Substitutions in a nanobody against the Mid1 PH domain

The target is the PH domain of the anillin-related medial ring protein Mid1 from Schizosaccharomyces pombe.

Target sequence: LYNEGYLYRLEDSSIRRRFVVLRSKQLNFYAEKGGQYLDTFQLSKTVVSIPMVNFSEAVSNLGLVAGILATSVDRRHVQLFADSKKVCQKWLQVMNSRSF

Starting nanobody, numbered sequentially along the chain: EVQLLESGGGEVQPGGSLRLSCAASGFTFSNYLMSWYRQAPGKQREWVSVIWTDGHPRYAESVKGRFTISRDNAKNTLYLQMSSLRAEDTAVYYCAKLQQGRDGYYLGGDPYWGQGTLVTVKP

Nothing here is measured: all structures and effects on binding are computed predictions.

The first mutant is L33K/G104E, and the predicted outcome for binding is a steep decline. In the parent sequence, CDR1 Leu33 only grazes target Leu62, and CDR3 Gly104 only grazes target Ile15 and Arg16. The mutant cannot be placed reliably on the target, so there are no new contacts to read. Long charged side chains may fit badly beside those hydrophobic residues, but either substitution could be responsible.

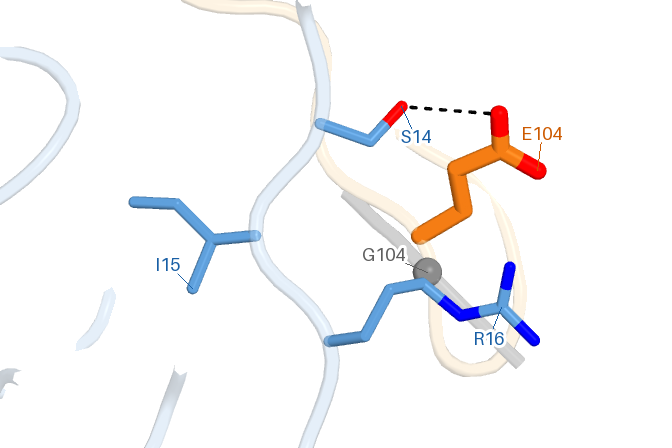
G104E near target Ser14, Ile15 and Arg16, with the old side chain in gray, the new one in orange and target residues in blue. Only one of the repeated predictions is pictured each time, with dashes for its possible hydrogen bonds; some don't hold up in repeat predictions, and the text doesn't count them.

For R58N/Y105F, the computed result is tighter binding. CDR2 Arg58 forms a salt bridge with target Asp83, lies against Leu64 and hydrogen bonds to the target backbone. The shorter Asn58 keeps only the bonds to the backbone of Leu62 and Gly63. In CDR3, Phe105 gives up the tyrosine's hydrogen bonds to target Glu57 and Asn61, but still rests on Asn61 and Leu62 and pairs its backbone with Ile15. These losses do not explain the gain, and both substitutions enter the parent sequence.

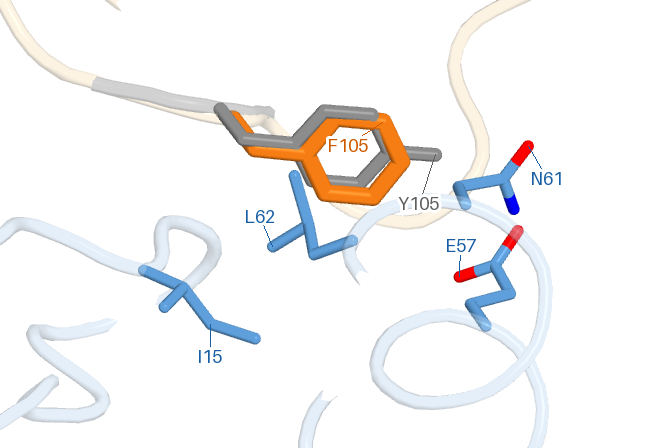
Y105F with target Ile15, Glu57, Asn61 and Leu62.

With F105S/Y106T in CDR3, interaction with the target is expected to be about the same. Ser105 retains the backbone bond to target Ile15 and contact with Leu62, while Thr106 only brushes target Ser13, where Tyr106 packs. Binder Leu107 and Gly108 also lose touch with target Glu57. Neither ring seems essential, perhaps because backbone pairing needs no particular side chain. The parent sequence stays as it is.

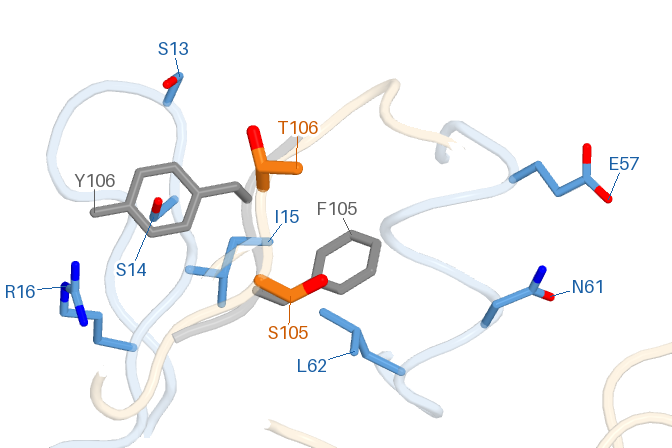
F105S/Y106T with target Ser13 to Arg16, Glu57, Asn61 and Leu62.

The binder next receives L98S/D103G in CDR3, and the predicted outcome is an improvement. Residue 98 has no lasting target contact in either form. Asp103, salt bridged to target Arg16 in the starting design, only skims it by now, as does Gly103. The differences appear elsewhere: binder His56, Gln100 and the Gly101 backbone gain hydrogen bonds to target Asp83, Ser14 and Arg16 respectively, while losses include the bond from framework Tyr37 to target Asn61. The smaller residues may let the loop settle differently. Both are carried forward.

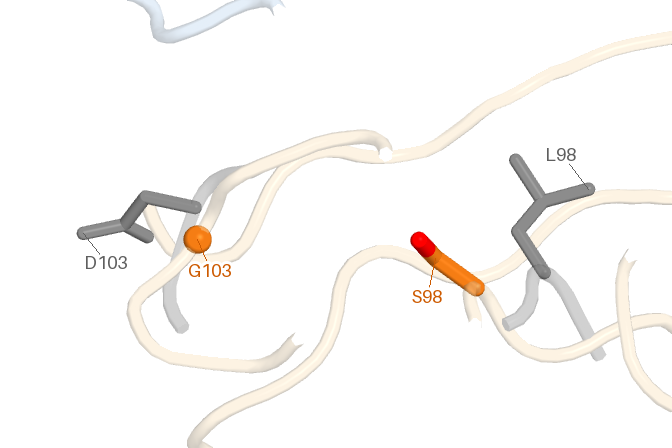
L98S/D103G, with no target residue close enough to be drawn.

Computed binding for L33V is tighter. Neither leucine nor valine at this CDR1 position holds a steady contact with the target, so the contacts offer no explanation. A smaller, beta-branched side chain might support the neighbouring binder loops better. Val33 joins the parent sequence.

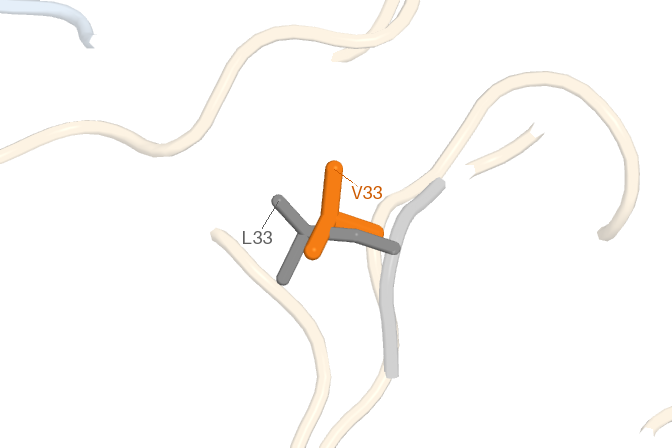
L33V, with no target residue near enough to show.

Under L107R, the interaction is predicted to be disfavoured. CDR3 Leu107 pairs its backbone with target Ser13 and nestles against Ile15, Ala58 and Val59. Arg107 keeps most of this, but trades target Val59 for Leu10. The patch is largely nonpolar and probably suits leucine better than a charged group that is costly to take out of water. Leu107 stays.

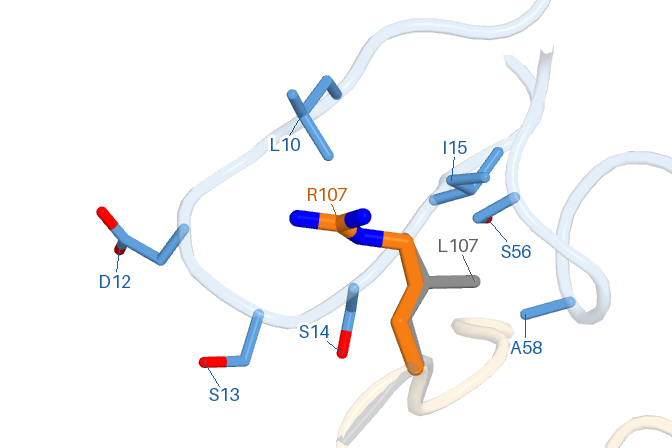
L107R with target Leu10, Ser13, Ile15 and Ala58 among the surrounding residues.

CDR3 is then changed by G103H/Y106L, and modelled binding declines. Like glycine, His103 has only glancing contact with target Ile15 and Arg16, and Leu106 sits on target Ser13 as the tyrosine does. Binder Asn58 even gains contact with target Gly63, so the contacts leave the decline unexplained. Losing glycine's backbone freedom is one possibility. Neither substitution is kept.

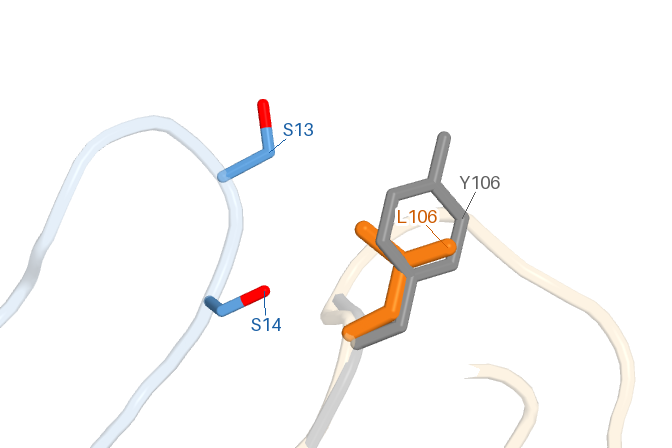
Y106L beside target Ser13 and Ser14.

The computed result for N58L/G103D is much weaker binding. In the current parent sequence, Asn58 hydrogen bonds to target Tyr8 and the Leu62 backbone and leans on Asp83. Leu58 touches Tyr8 and Asp83, but its side chain cannot hydrogen bond. Binder His56 also loses its bonds to those residues, gaining one to target Arg17. Asp103 hardly reaches target Arg16. Disruption of the polar network around CDR2 is a plausible cause, and the pair is dropped.

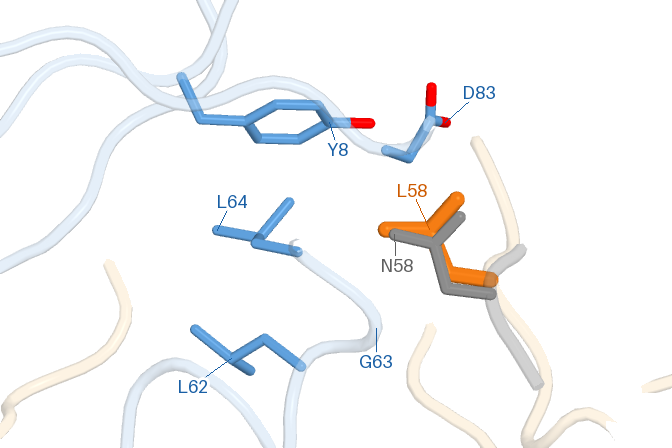
N58L with target Tyr8, Leu62, Gly63, Leu64 and Asp83.

With V50M/N58H in CDR2, interaction is expected to be strongly disfavoured. Met50 contacts target Leu62 as valine does, and His58 keeps the bond to the Leu62 backbone but no longer hydrogen bonds to target Tyr8. Binder Trp52 loses Leu62 and picks up target Arg16. Two larger side chains may crowd this area and displace the tryptophan. The parent sequence is unchanged.

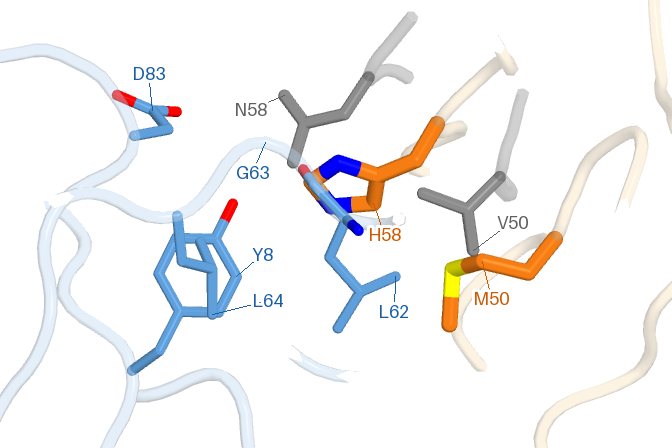
V50M/N58H with target Tyr8, Leu62 to Leu64 and Asp83.

Another mutant carries N58R/Q100S, and its predicted outcome is a decline. Arg58 recovers the salt bridge to target Asp83 and bonds to the backbone of Gly63 and Asp83, at the expense of asparagine's bonds to Tyr8 and Leu62. CDR3 Ser100 preserves the hydrogen bond to target Ser14. That points toward position 58 without proving it, and suggests that an added salt bridge need not be a net gain. Neither substitution is retained.

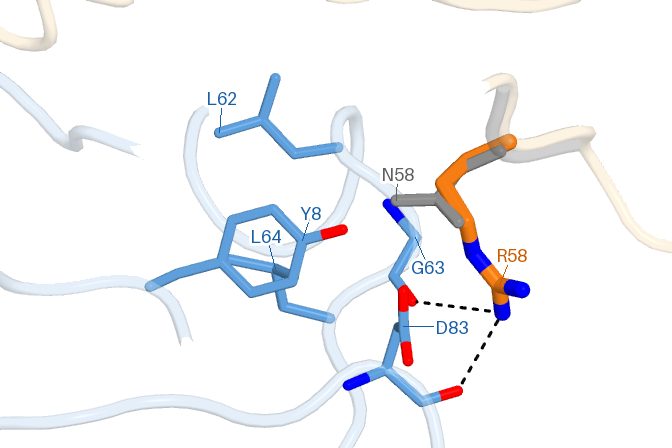
N58R among target Tyr8, Leu62, Gly63, Leu64 and Asp83.

For W52M/N58Y, computed binding is far weaker. CDR2 Trp52 spans target Tyr8, Ile15, Arg17 and Leu62, linking the strands to the helical part of the site. No dependable bound arrangement emerges for the mutant, so its contacts are unknown. Flexible methionine probably cannot replace that broad ring, and tyrosine may be too large for the space Asn58 occupies. Both are discarded.

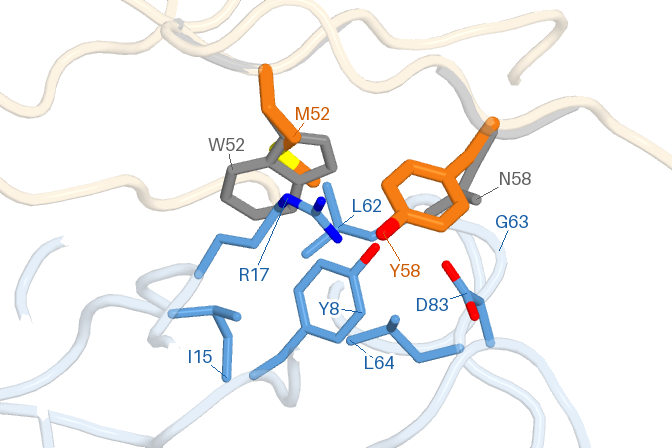
W52M/N58Y laid onto the parent's pose, with target Tyr8, Ile15, Arg17, Leu62 and Asp83.

Under H56Y/Y106V, the modelled interaction is disfavoured. CDR2 His56 lies against target Arg17 and hydrogen bonds to Tyr8 and Asp83, a job suited to a ring that can both donate and accept. Tyr56 keeps Arg17 and Asp83 but misses Tyr8. In CDR3, Val106 makes only marginal contact with target Ser13, and binder Leu107 stops packing there too. Either loop could account for the decline, and the parent sequence stands.

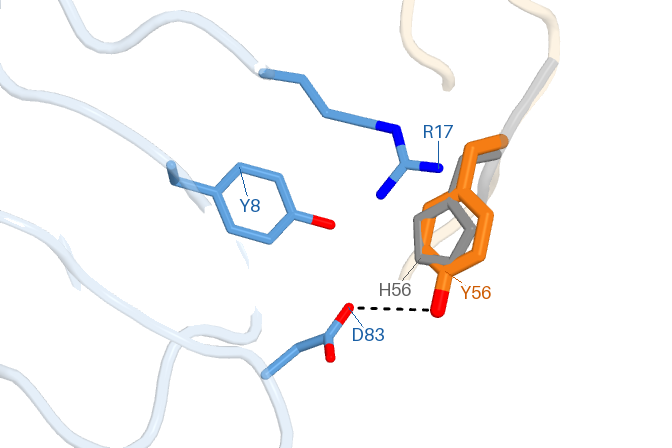
H56Y with target Tyr8, Arg17 and Asp83.

The substitutions N31S/N58K are made next, and the predicted outcome is a large decline. CDR1 residue 31 has no persistent target contact before or after. Lys58 forms a salt bridge with target Asp83, but asparagine's hydrogen bonds disappear, as do those from binder His56 to target Tyr8 and Asp83. Lysine may compete with the histidine for Asp83. The mutant is set aside.

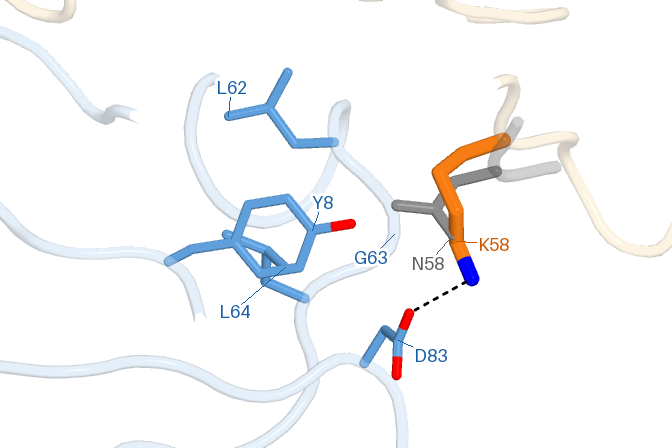
N58K with target Tyr8, Leu62 to Leu64 and Asp83.

Much weaker binding is computed for H56F/N58K. Phe56 still lies against target Arg17, but has no polar ring atoms to offer Tyr8 or Asp83. Lys58 again pairs with Asp83 while giving up the bonds to Tyr8 and Leu62. Ring packing and a charge pair apparently cannot replace the CDR2 hydrogen bonds, so His56 and Asn58 remain.

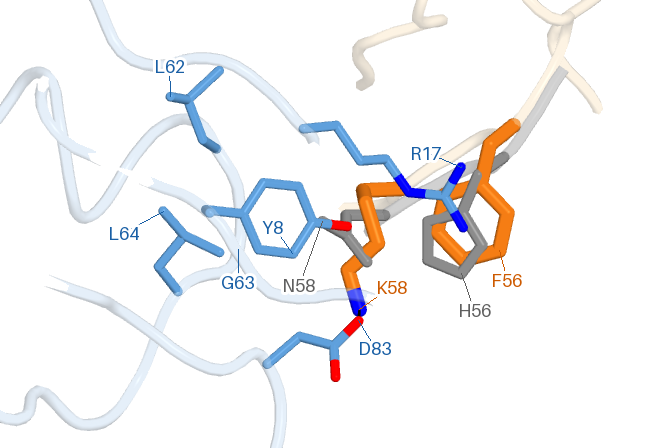
H56F/N58K with target Tyr8, Arg17, Leu62 to Leu64 and Asp83.

With Q100L, interaction is predicted to be essentially unaffected. CDR3 Gln100 hydrogen bonds to target Ser14, whereas Leu100 scarcely meets it, and binder Leu107 gains contact with that serine. The bond may be worth little because water can replace it, or the new packing may compensate. The parent sequence keeps Gln100.

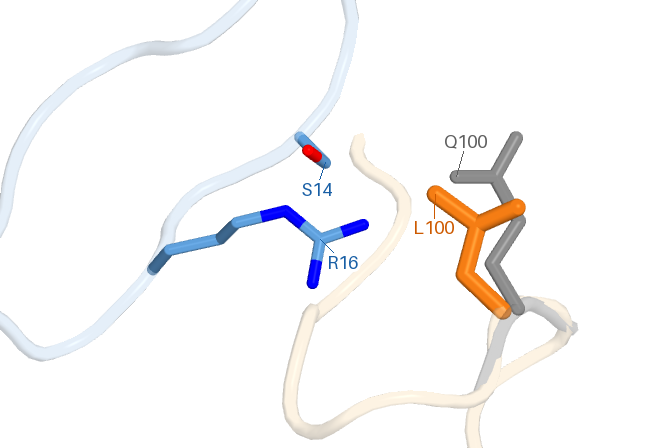
Q100L near target Ser14 and Arg16.

The binder is given H56V/G101W, and expected binding falls sharply. Val56 touches target Arg17 but cannot hydrogen bond to Tyr8 or Asp83, and binder Asn58 loses its packing against Asp83. For all its bulk, CDR3 Trp101 only grazes target Arg16, as glycine does. The loss fits the other His56 replacements, though tryptophan may also strain CDR3. Neither is adopted.

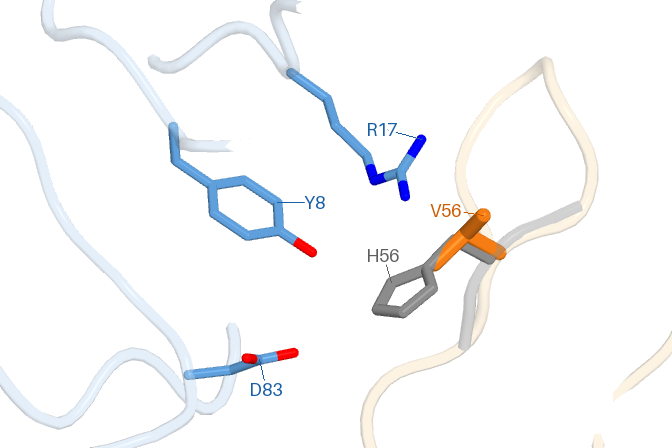
H56V beside target Tyr8, Arg17 and Asp83.

Computed binding for R102T is about unaltered. This CDR3 residue hydrogen bonds to target Arg16 through its own backbone, which threonine can do as well. Thr102 adds a side-chain bond to Arg16 with no evident benefit, suggesting that the side chain matters little here. Arg102 is retained.

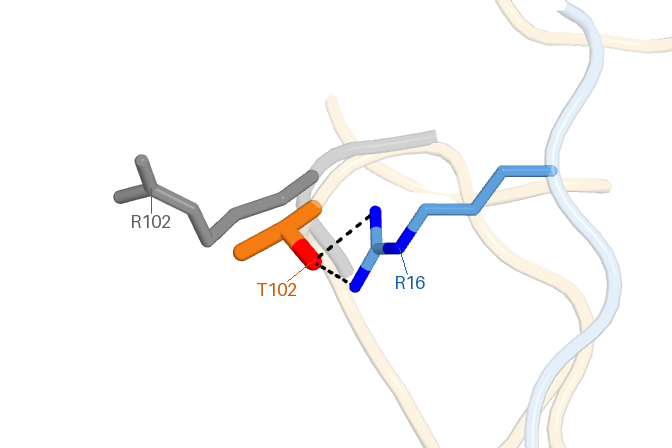
R102T with target Arg16.

Under F105R/L107V, interaction is expected to be disfavoured. Both CDR3 positions keep their backbone bonds, to target Ile15 and Ser13 respectively. Arg105 still contacts target Leu62 but brings a charge beside it, and the shorter Val107 no longer reaches target Val59. L107R loses Val59 too, hinting that this contact matters, although the two substitutions here cannot be separated. The parent sequence is kept.

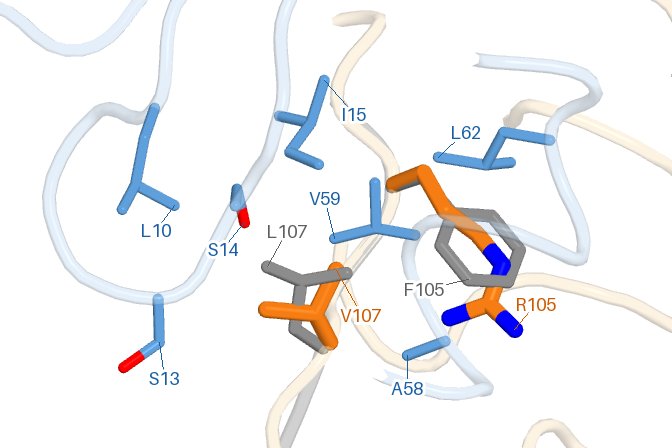
F105R/L107V with target Leu10, Ser13 to Ile15, Ala58, Val59 and Leu62.

The change N58R/Y106Q is introduced, and the predicted outcome is a large decline. Arg58 again exchanges the bonds to target Tyr8 and Leu62 for the Asp83 salt bridge and other backbone bonds. Gln106 only skims target Ser13 and Ser14. The drop is greater than with N58R/Q100S, so losing the tyrosine's packing may add to the cost. Neither substitution is carried forward.

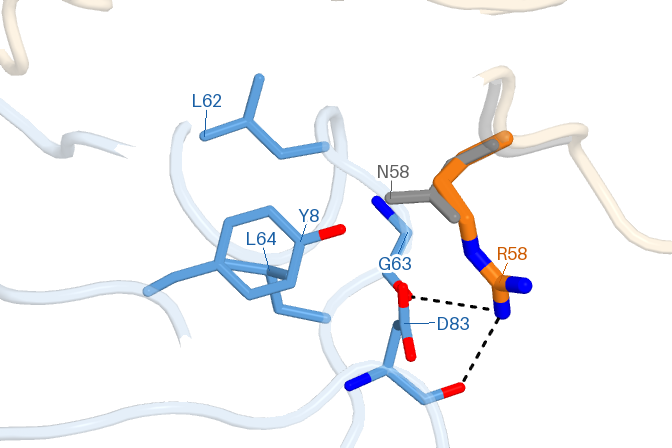
N58R with target Tyr8, Leu62 to Leu64 and Asp83.

The best design overall is L33V/R58N/L98S/D103G/Y105F, which has a confidently modelled interface and is predicted to bind far better than the starting nanobody.

Final sequence: EVQLLESGGGEVQPGGSLRLSCAASGFTFSNYVMSWYRQAPGKQREWVSVIWTDGHPNYAESVKGRFTISRDNAKNTLYLQMSSLRAEDTAVYYCAKSQQGRGGFYLGGDPYWGQGTLVTVKP

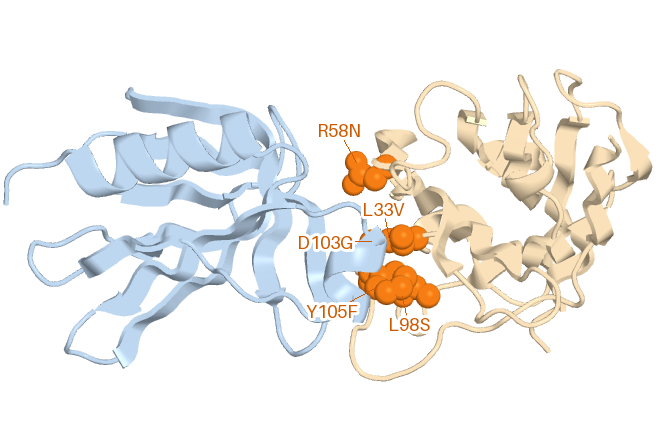
The whole final complex, with the target in pale blue, the binder in pale orange and side chains that differ from the start as orange spheres.

For this target, the predictions favour a binder that surrounds target Leu62 with nonpolar side chains, here framework Trp47, CDR2 Val50 and Trp52, and CDR3 Phe105. The broad ring of Trp52 also covers target Tyr8, Ile15 and Arg17, while binder Asp54 supplies a countercharge to Arg17. Alongside, they favour compact hydrogen bonding residues: His56 for target Tyr8 and Asp83, and Asn58 for target Tyr8 and the Leu62 backbone. Every mutant replacing His56 or Asn58 is predicted to bind worse, even with a salt bridge to Asp83, though each carries a second substitution.

In CDR3, the predictions favour backbone pairing from binder positions 105 and 107 to target Ile15 and Ser13, with leucine at 107 to reach target Ala58 and Val59. Val33 and the Ser98/Gly103 pair help with little or no direct contact, and positions 100 and 102 tolerate the single substitutions tried. What they suggest avoiding is a positive charge at 107, a long, bulky or nonpolar residue at 58, and the loss of His56 or the Trp52 ring.